# Side-chain substitutions in a nanobody against a bacterial oxidase-family domain

The target was a bacterial pyridoxamine 5'-phosphate oxidase N-terminal domain-containing protein. Its site spanned helices, strands and loops, combining phenylalanines and leucines with polar and acidic residues.

Target sequence: MMNEQVKKILENNLWEAATVCSKGFPNVVPVGFKAVLDDGRLAIGDVFLKQTLENIEANHRIAISAFDPKTTEGYQIKGRADYVTDGPVVEKFKALAEELFHGACTTKGAVIITPEKIVVTTPGPDNKKILPLE

Starting nanobody: QVQLVESGGGLVQPGRSLRLSCAASGYNVLYNVAAWYRQAPGKQRELVASIYGNWLTVYADSVKGRFTISRDNGKNTVYLQMNSLKPEDTAVYYCNVGLKTYWGQGTQVTVSS

A model of the two together, with the target as the first chain:
Amino acid sequence: MMNEQVKKILENNLWEAATVCSKGFPNVVPVGFKAVLDDGRLAIGDVFLKQTLENIEANHRIAISAFDPKTTEGYQIKGRADYVTDGPVVEKFKALAEELFHGACTTKGAVIITPEKIVVTTPGPDNKKILPLE
Amino acid sequence: QVQLVESGGGLVQPGRSLRLSCAASGYNVLYNVAAWYRQAPGKQRELVASIYGNWLTVYADSVKGRFTISRDNGKNTVYLQMNSLKPEDTAVYYCNVGLKTYWGQGTQVTVSS
């Protein structure tokens, strides 16, 4: 289960997803097809993901950054990413892509992210604190 | 708390234009997915237009070439420009963000002689 403040920021703001290739070059992309799952994992629908998927397949590492631009409250979630092509998360993202974009984009799968470290990025006294996982 | 407030609806004659606005608070619309839906009396709510980032937009066939979805990054606001309005465009128009999670209260558009 995700901390309620972290969940609020993740649900209501854009995510920047960071991955690295096997040579150590970073890749960072904005992600809008996304969800916080009931068990505290994160999900990204596979829409316009190319280098991100290649990096995940190679090393399973990802960081998600999100923040509220009005308050500056923010978090970085580091974790393991696994690409899946079936199951209820994938089916939900497929249905959303079909309804919202009528085939102009499709999703073949989802990236499932298991958090390993949650870092406060909010400026001020809590900056860089590590939050407990649930 | 996320709030979406639609405005800009009204009664207009066929062939005229309206611009709908959806002002968001508690949700950041920049580069996220946003959409306009509409619901006419006795009908199911239907997608009118959607936008993802600055590069992907989709329109219902019945509004292509007449309606344009856009957003203003500085105002946290999504727009629907509706040109060449027809009586069949009469409906309550709803703003949606968060992949169908958050909805506004709706704004009425009535196109009649």

All structures and outcomes here came from computation, not from experiments. Numbering runs sequentially along each chain and follows no antibody scheme. Each variant was compared with the parent sequence, the best design up to that point, and its substitutions were kept only if it ranked higher.

## 1. Positions 50 and 52

With asparagine in place of Ser50 and isoleucine in place of Tyr52, the nanobody scored far below the parent sequence. Both original CDR2 residues had hydrogen-bonded to the target's backbone, serine at Leu100 and tyrosine at Gly32. The variant could not be placed reliably on the target, leaving its contacts unknown.

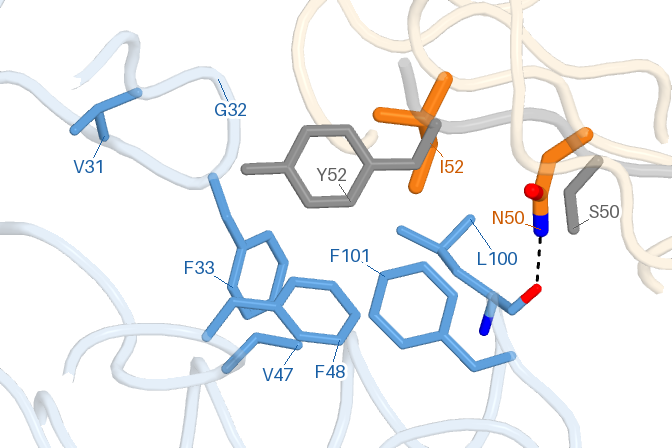
Asparagine at 50 and isoleucine at 52 near target Gly32, Leu100 and Phe101, with old side chains gray, new ones orange and target residues blue. Throughout, dashed lines are the polar contacts of just the one model drawn; some don't hold up in repeat predictions, and the text doesn't count them.

## 2. Positions 30 and 99

Phenylalanine in place of Leu30, together with valine in place of Leu99, ranked lower. The phenylalanine found no lasting partner, while the CDR3 valine kept target Phe33 and Leu96 and added Gly32 and Leu100. However, the nanobody shifted, and its Asn28 lost a backbone hydrogen bond to target Asn12, which may have outweighed the gains.

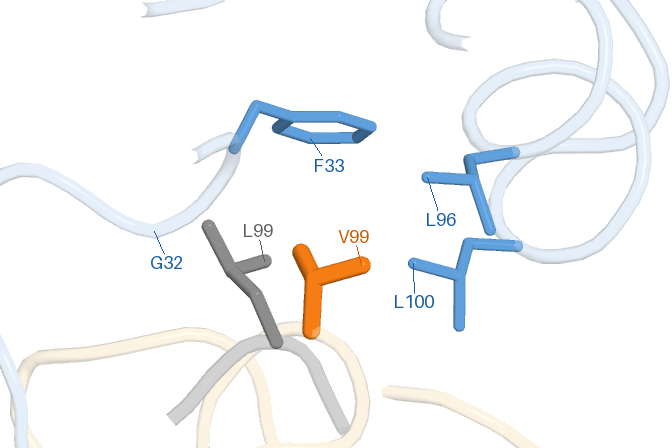
Valine at 99 near target Phe33, Leu96 and Leu100, with the old binder overlaid on the new pose.

## 3. Positions 30 and 101

Alanine in place of Leu30 and lysine in place of Thr101 scored above the parent sequence, and both were kept. Position 30 only grazed target Leu14 either way. In CDR3, where threonine had lacked a consistent contact, the long, positively charged lysine formed a salt bridge with target Glu11, the likelier source of the gain.

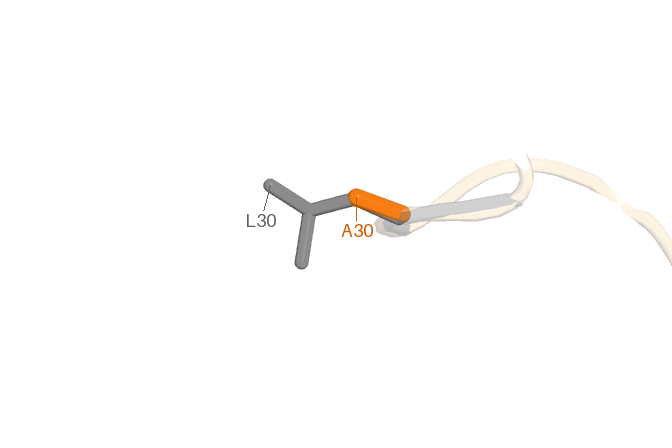
Alanine at 30, with no target residue close enough to draw.

## 4. Positions 31 and 56

A variant with arginine in place of Tyr31 and tyrosine in place of Leu56 ranked lower. Arginine stayed on target Leu14, adding Pro30 and a salt bridge to Glu16. Tyrosine met target Phe48, Phe101 and Cys105 just as leucine had, but the binder's neighboring Trp55 lost contact with Phe48, perhaps crowded out by the ring.

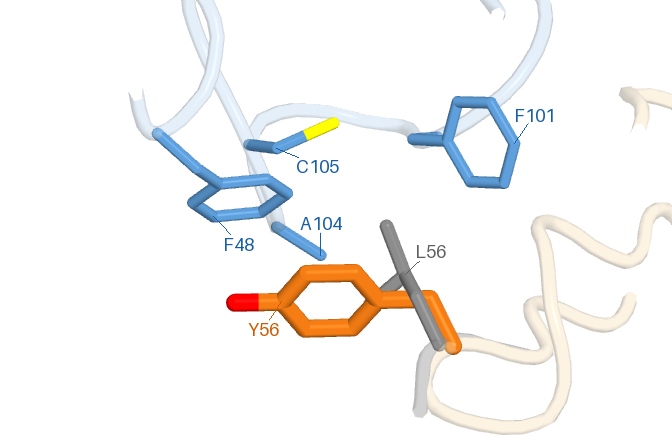
Tyrosine at 56 beside target Phe48, Phe101 and Cys105.

## 5. Positions 101 and 102

Glutamate in place of Lys101 plus serine in place of Tyr102 was expected to hurt greatly. The old residues had supplied the salt bridge to target Glu11 and a hydrogen bond to Asn12. No dependable binding geometry emerged, though repulsion between glutamates and serine's short reach were plausible causes.

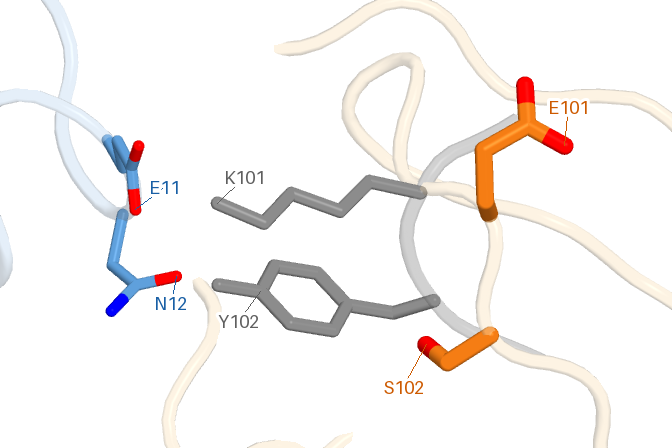
Glutamate at 101 and serine at 102, with target Glu11 and Asn12.

## 6. Position 31

On its own, arginine in place of Tyr31 scored about level with the parent sequence and was not kept. It lay against target Leu14, as tyrosine had, and also reached Pro30, this time without a salt bridge. That tolerance pointed to the tyrosine at 56 as the likely liability in variant 4.

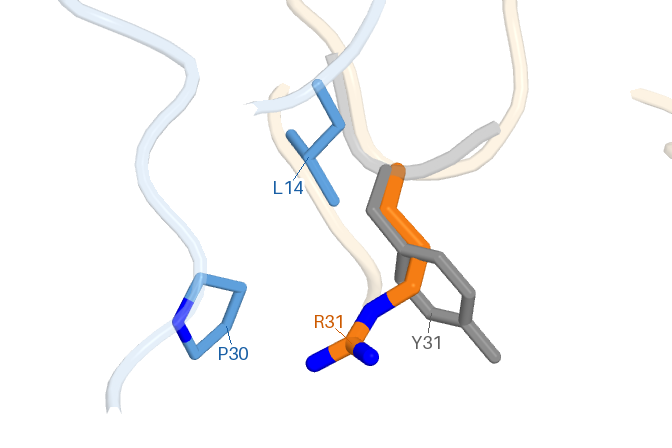
Arginine at 31 beside target Leu14 and Pro30.

## 7. Positions 33 and 58

Putting threonine in place of Val33 and methionine in place of Val58 ranked the design far lower. Methionine preserved the contacts with target Phe101 and His102. In CDR1, Val33 had touched both Phe33 and Phe101 of the target, but threonine held only Phe101. Its hydroxyl may have suited this oily patch poorly.

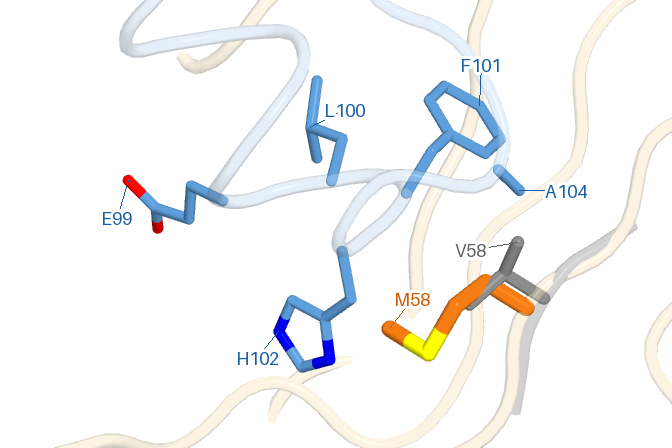
Methionine at 58 near target Phe101 and His102.

## 8. Position 32

Proline in place of Asn32 scored far below the parent sequence. This CDR1 position lost its contact with target Leu14, and the binder's Asn28 and Tyr102 stopped packing against target Asn13 and Asn12, respectively. Proline restricts the backbone and lacks an amide hydrogen, so it probably distorted the loop.

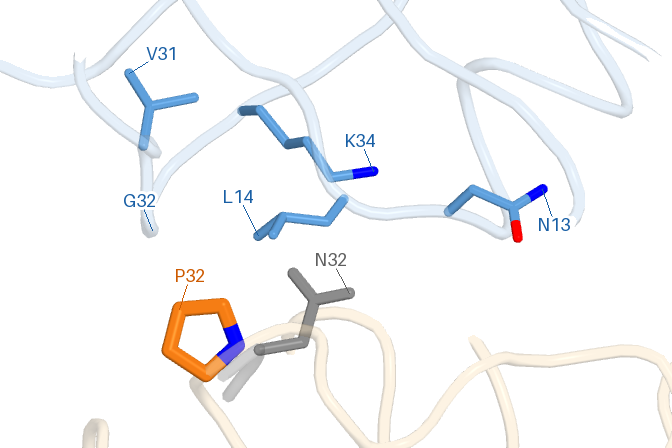
Proline at 32, with target Asn13, Leu14 and Gly32.

## 9. Positions 30 and 50

With tryptophan in place of both Ala30 and Ser50, the variant ranked much lower. Alanine had been peripheral, whereas serine had sat against target Phe101 and bonded to the Leu100 backbone. A bulky indole probably did not fit there, but the modelled complex was too uncertain to confirm it.

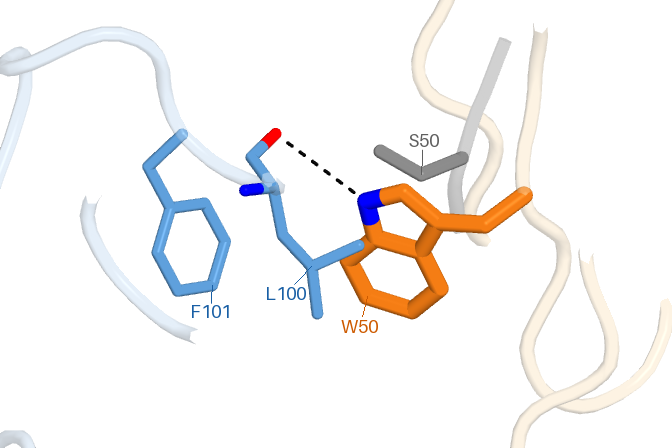
Tryptophan at 50, with target Leu100 and Phe101.

## 10. Positions 50 and 59

Asparagine in place of Ser50, now paired with phenylalanine in place of Tyr59, was expected to hurt badly. Position 59 still only brushed target His102. Asparagine touched target Leu100 and Phe101 but lacked serine's hydrogen bond, and the binder's Val33 lost both phenylalanine partners. Even modest extra bulk at 50 seemed to disturb the packing.

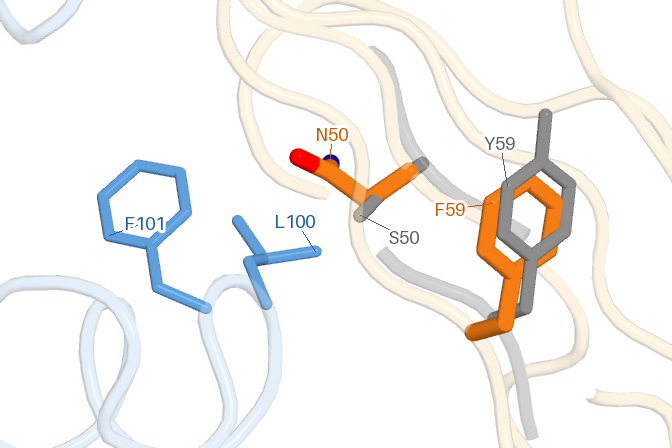
Asparagine at 50 and phenylalanine at 59, with target Leu100 and Phe101.

## 11. Position 52

Glutamate in place of Tyr52 ranked far lower. Tyrosine had hydrogen-bonded to the target's Gly32 backbone and rested against Phe33, Phe48 and Phe101, of which glutamate retained only Phe101. Besides the lost contacts, placing a negative charge among hydrophobic rings was probably costly.

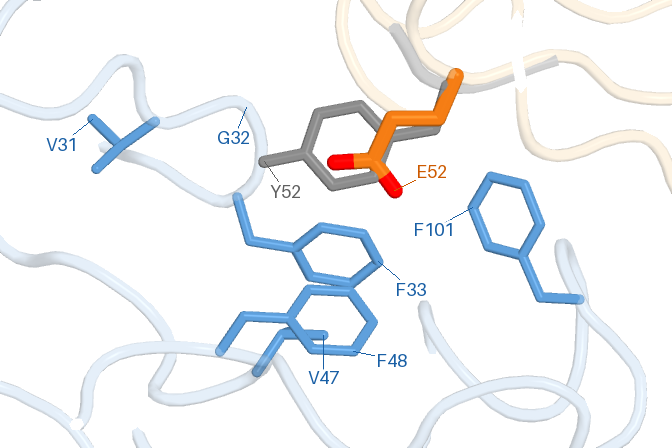
Glutamate at 52 near target Gly32, Phe33, Phe48 and Phe101.

## 12. Positions 51 and 102

The combination of methionine in place of Ile51 and arginine in place of Tyr102 scored far below the parent sequence. Position 51 hardly met the target in either form. Arginine gave up tyrosine's hydrogen bond and packing with target Asn12. New contacts elsewhere, including a salt bridge from the binder's Lys101 to target Glu99, evidently did not compensate.

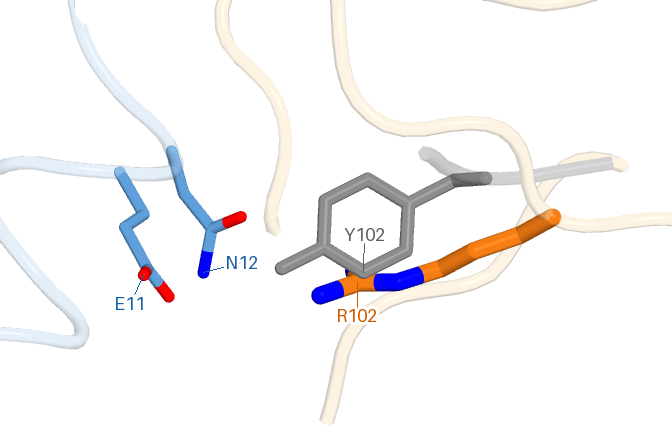
Arginine at 102 near target Glu11 and Asn12.

## 13. Position 100

Phenylalanine in place of Lys100 was expected to hurt. The ring kept this CDR3 position against target Leu96 and Glu99 and added Leu100, but gave up the salt bridge to Glu99. The binder's framework Tyr37 also lost target Leu100, and its hydrogen bond moved to the Glu99 backbone, suggesting that the ring disturbed nearby packing.

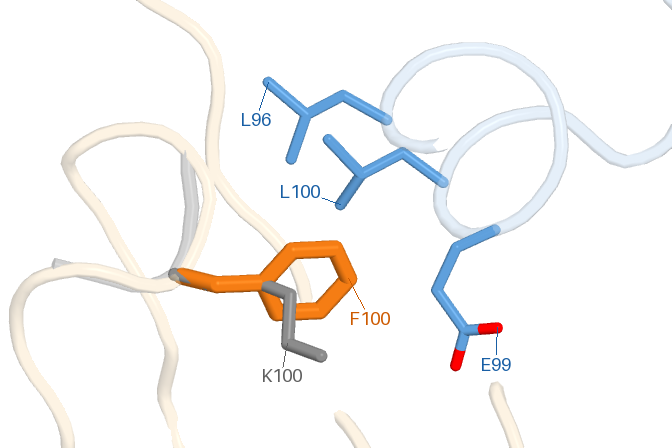
Phenylalanine at 100 beside target Leu96, Glu99 and Leu100.

## 14. Positions 52 and 53

With methionine in place of Tyr52 and phenylalanine in place of Gly53, the variant ranked higher and became the parent sequence. Methionine kept the packing against target Gly32, Phe33 and Phe101, though it lost Phe48 and the hydrogen bond. Where glycine had made no regular contact, phenylalanine covered target Pro30, Val31, Gly32 and Phe48. The broader hydrophobic coverage probably explained the gain, although neither substitution was tested alone.

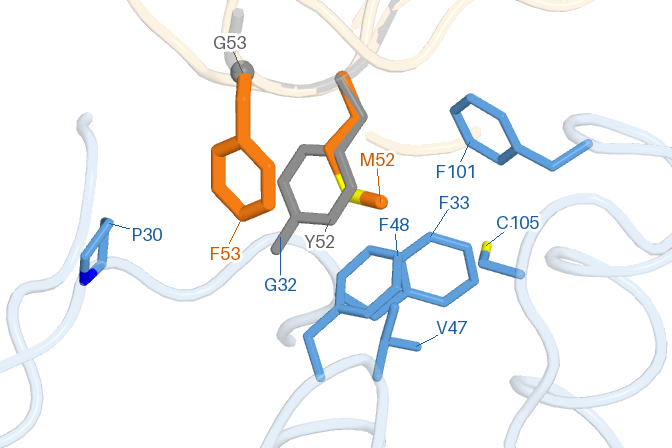
Methionine at 52 and phenylalanine at 53 near target Pro30, Gly32, Phe33, Phe48 and Phe101.

## 15. Positions 33 and 99

Alanine in place of Val33, alongside tyrosine in place of Leu99, scored far below the parent sequence. Tyrosine kept leucine's partners and added target Lys34 and a hydrogen bond to the Gly32 backbone. The smaller alanine lost target Phe33, however, and the binder's Asn32, Tyr37 and Phe53 each lost a contact. Either substitution could have been responsible.

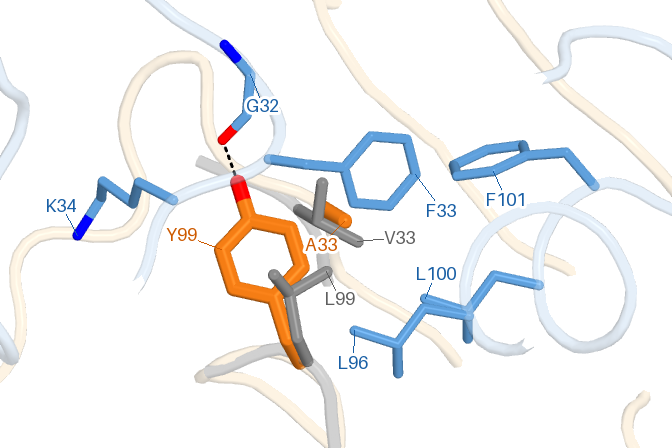
Alanine at 33 and tyrosine at 99 near target Gly32, Phe33, Lys34 and Phe101.

## 16. Position 100

Leucine in place of Lys100 was expected to help and was carried forward. Like phenylalanine in variant 13, it gave up the salt bridge and touched target Leu96, Glu99 and Leu100, but it left the binder's Tyr37 contacts intact. The smaller, branched side chain apparently fitted this helical surface better than a rigid ring.

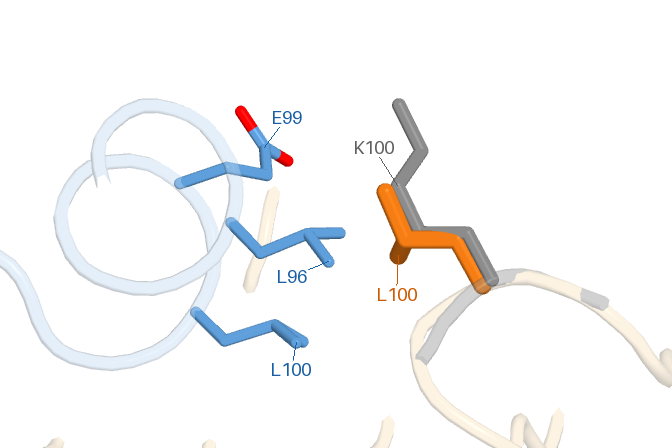
Leucine at 100 beside target Leu96, Glu99 and Leu100.

## 17. Positions 31 and 51

Arginine in place of Tyr31 with tryptophan in place of Ile51 ranked far lower. Arginine kept target Leu14 and added a salt bridge to Glu16, while tryptophan, like isoleucine, scarcely reached target Phe101. The binder's Asn32, Val33 and Leu47 each lost a contact. Since the arginine had been neutral in an earlier parent sequence, tryptophan's bulk was the likelier cause.

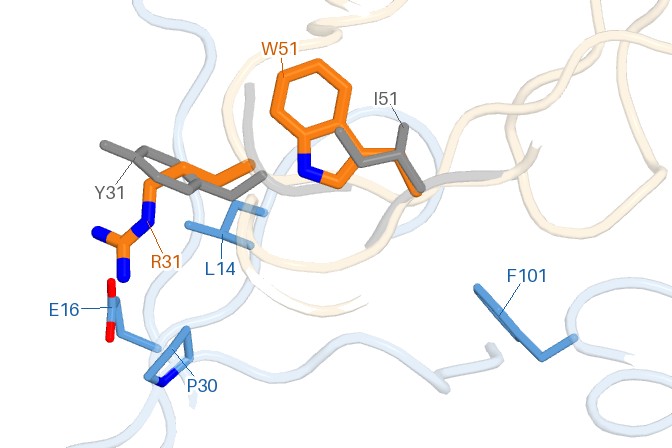
Arginine at 31 and tryptophan at 51, with target Leu14, Glu16 and Phe101.

## What this target wants from a binder

Variant 16 was the best design overall and ranked far higher than the start, with a confidently predicted interface. It carried five new residues: Ala30, Met52, Phe53, Leu100 and Lys101.

Final sequence: QVQLVESGGGLVQPGRSLRLSCAASGYNVAYNVAAWYRQAPGKQRELVASIMFNWLTVYADSVKGRFTISRDNGKNTVYLQMNSLKPEDTAVYYCNVGLLKYWGQGTQVTVSS

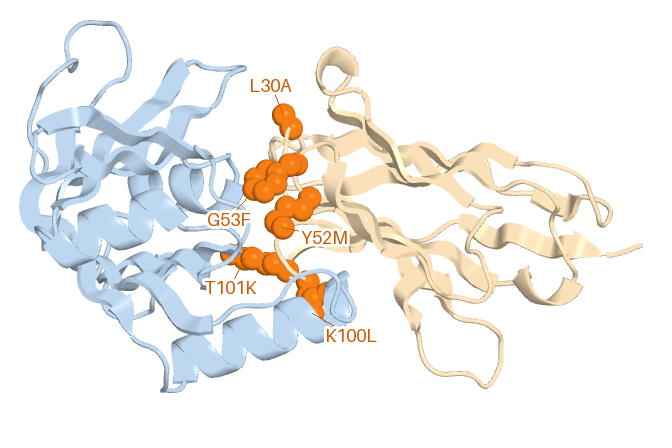
The final complex, with the target pale blue, the binder pale orange and the substituted side chains as orange spheres.

The predictions favored hydrophobic cover for the target's Phe33, Phe48 and Phe101, supplied by the binder's Val33, Met52, Trp55, Leu56 and Val58, with Phe53 extending toward target Pro30. Leucines at binder positions 99 and 100 suited the helix around target Leu96, helped by framework Tyr37 and Leu47.

They also favored well-placed polar groups on the binder: a small Ser50 bonded to the target's Leu100 backbone, Lys101 opposite target Glu11, and Tyr102 and the Asn28 backbone bonded to target Asn12.

The predictions argued against proline at binder position 32, negative charge at 52 and phenylalanine at 100. Less certainly, because these substitutions came in pairs, they disfavored extra bulk at 50, 51 or 56, a smaller or polar residue at 33, and the loss of Tyr102. A new contact often failed to pay off when existing packing was lost elsewhere.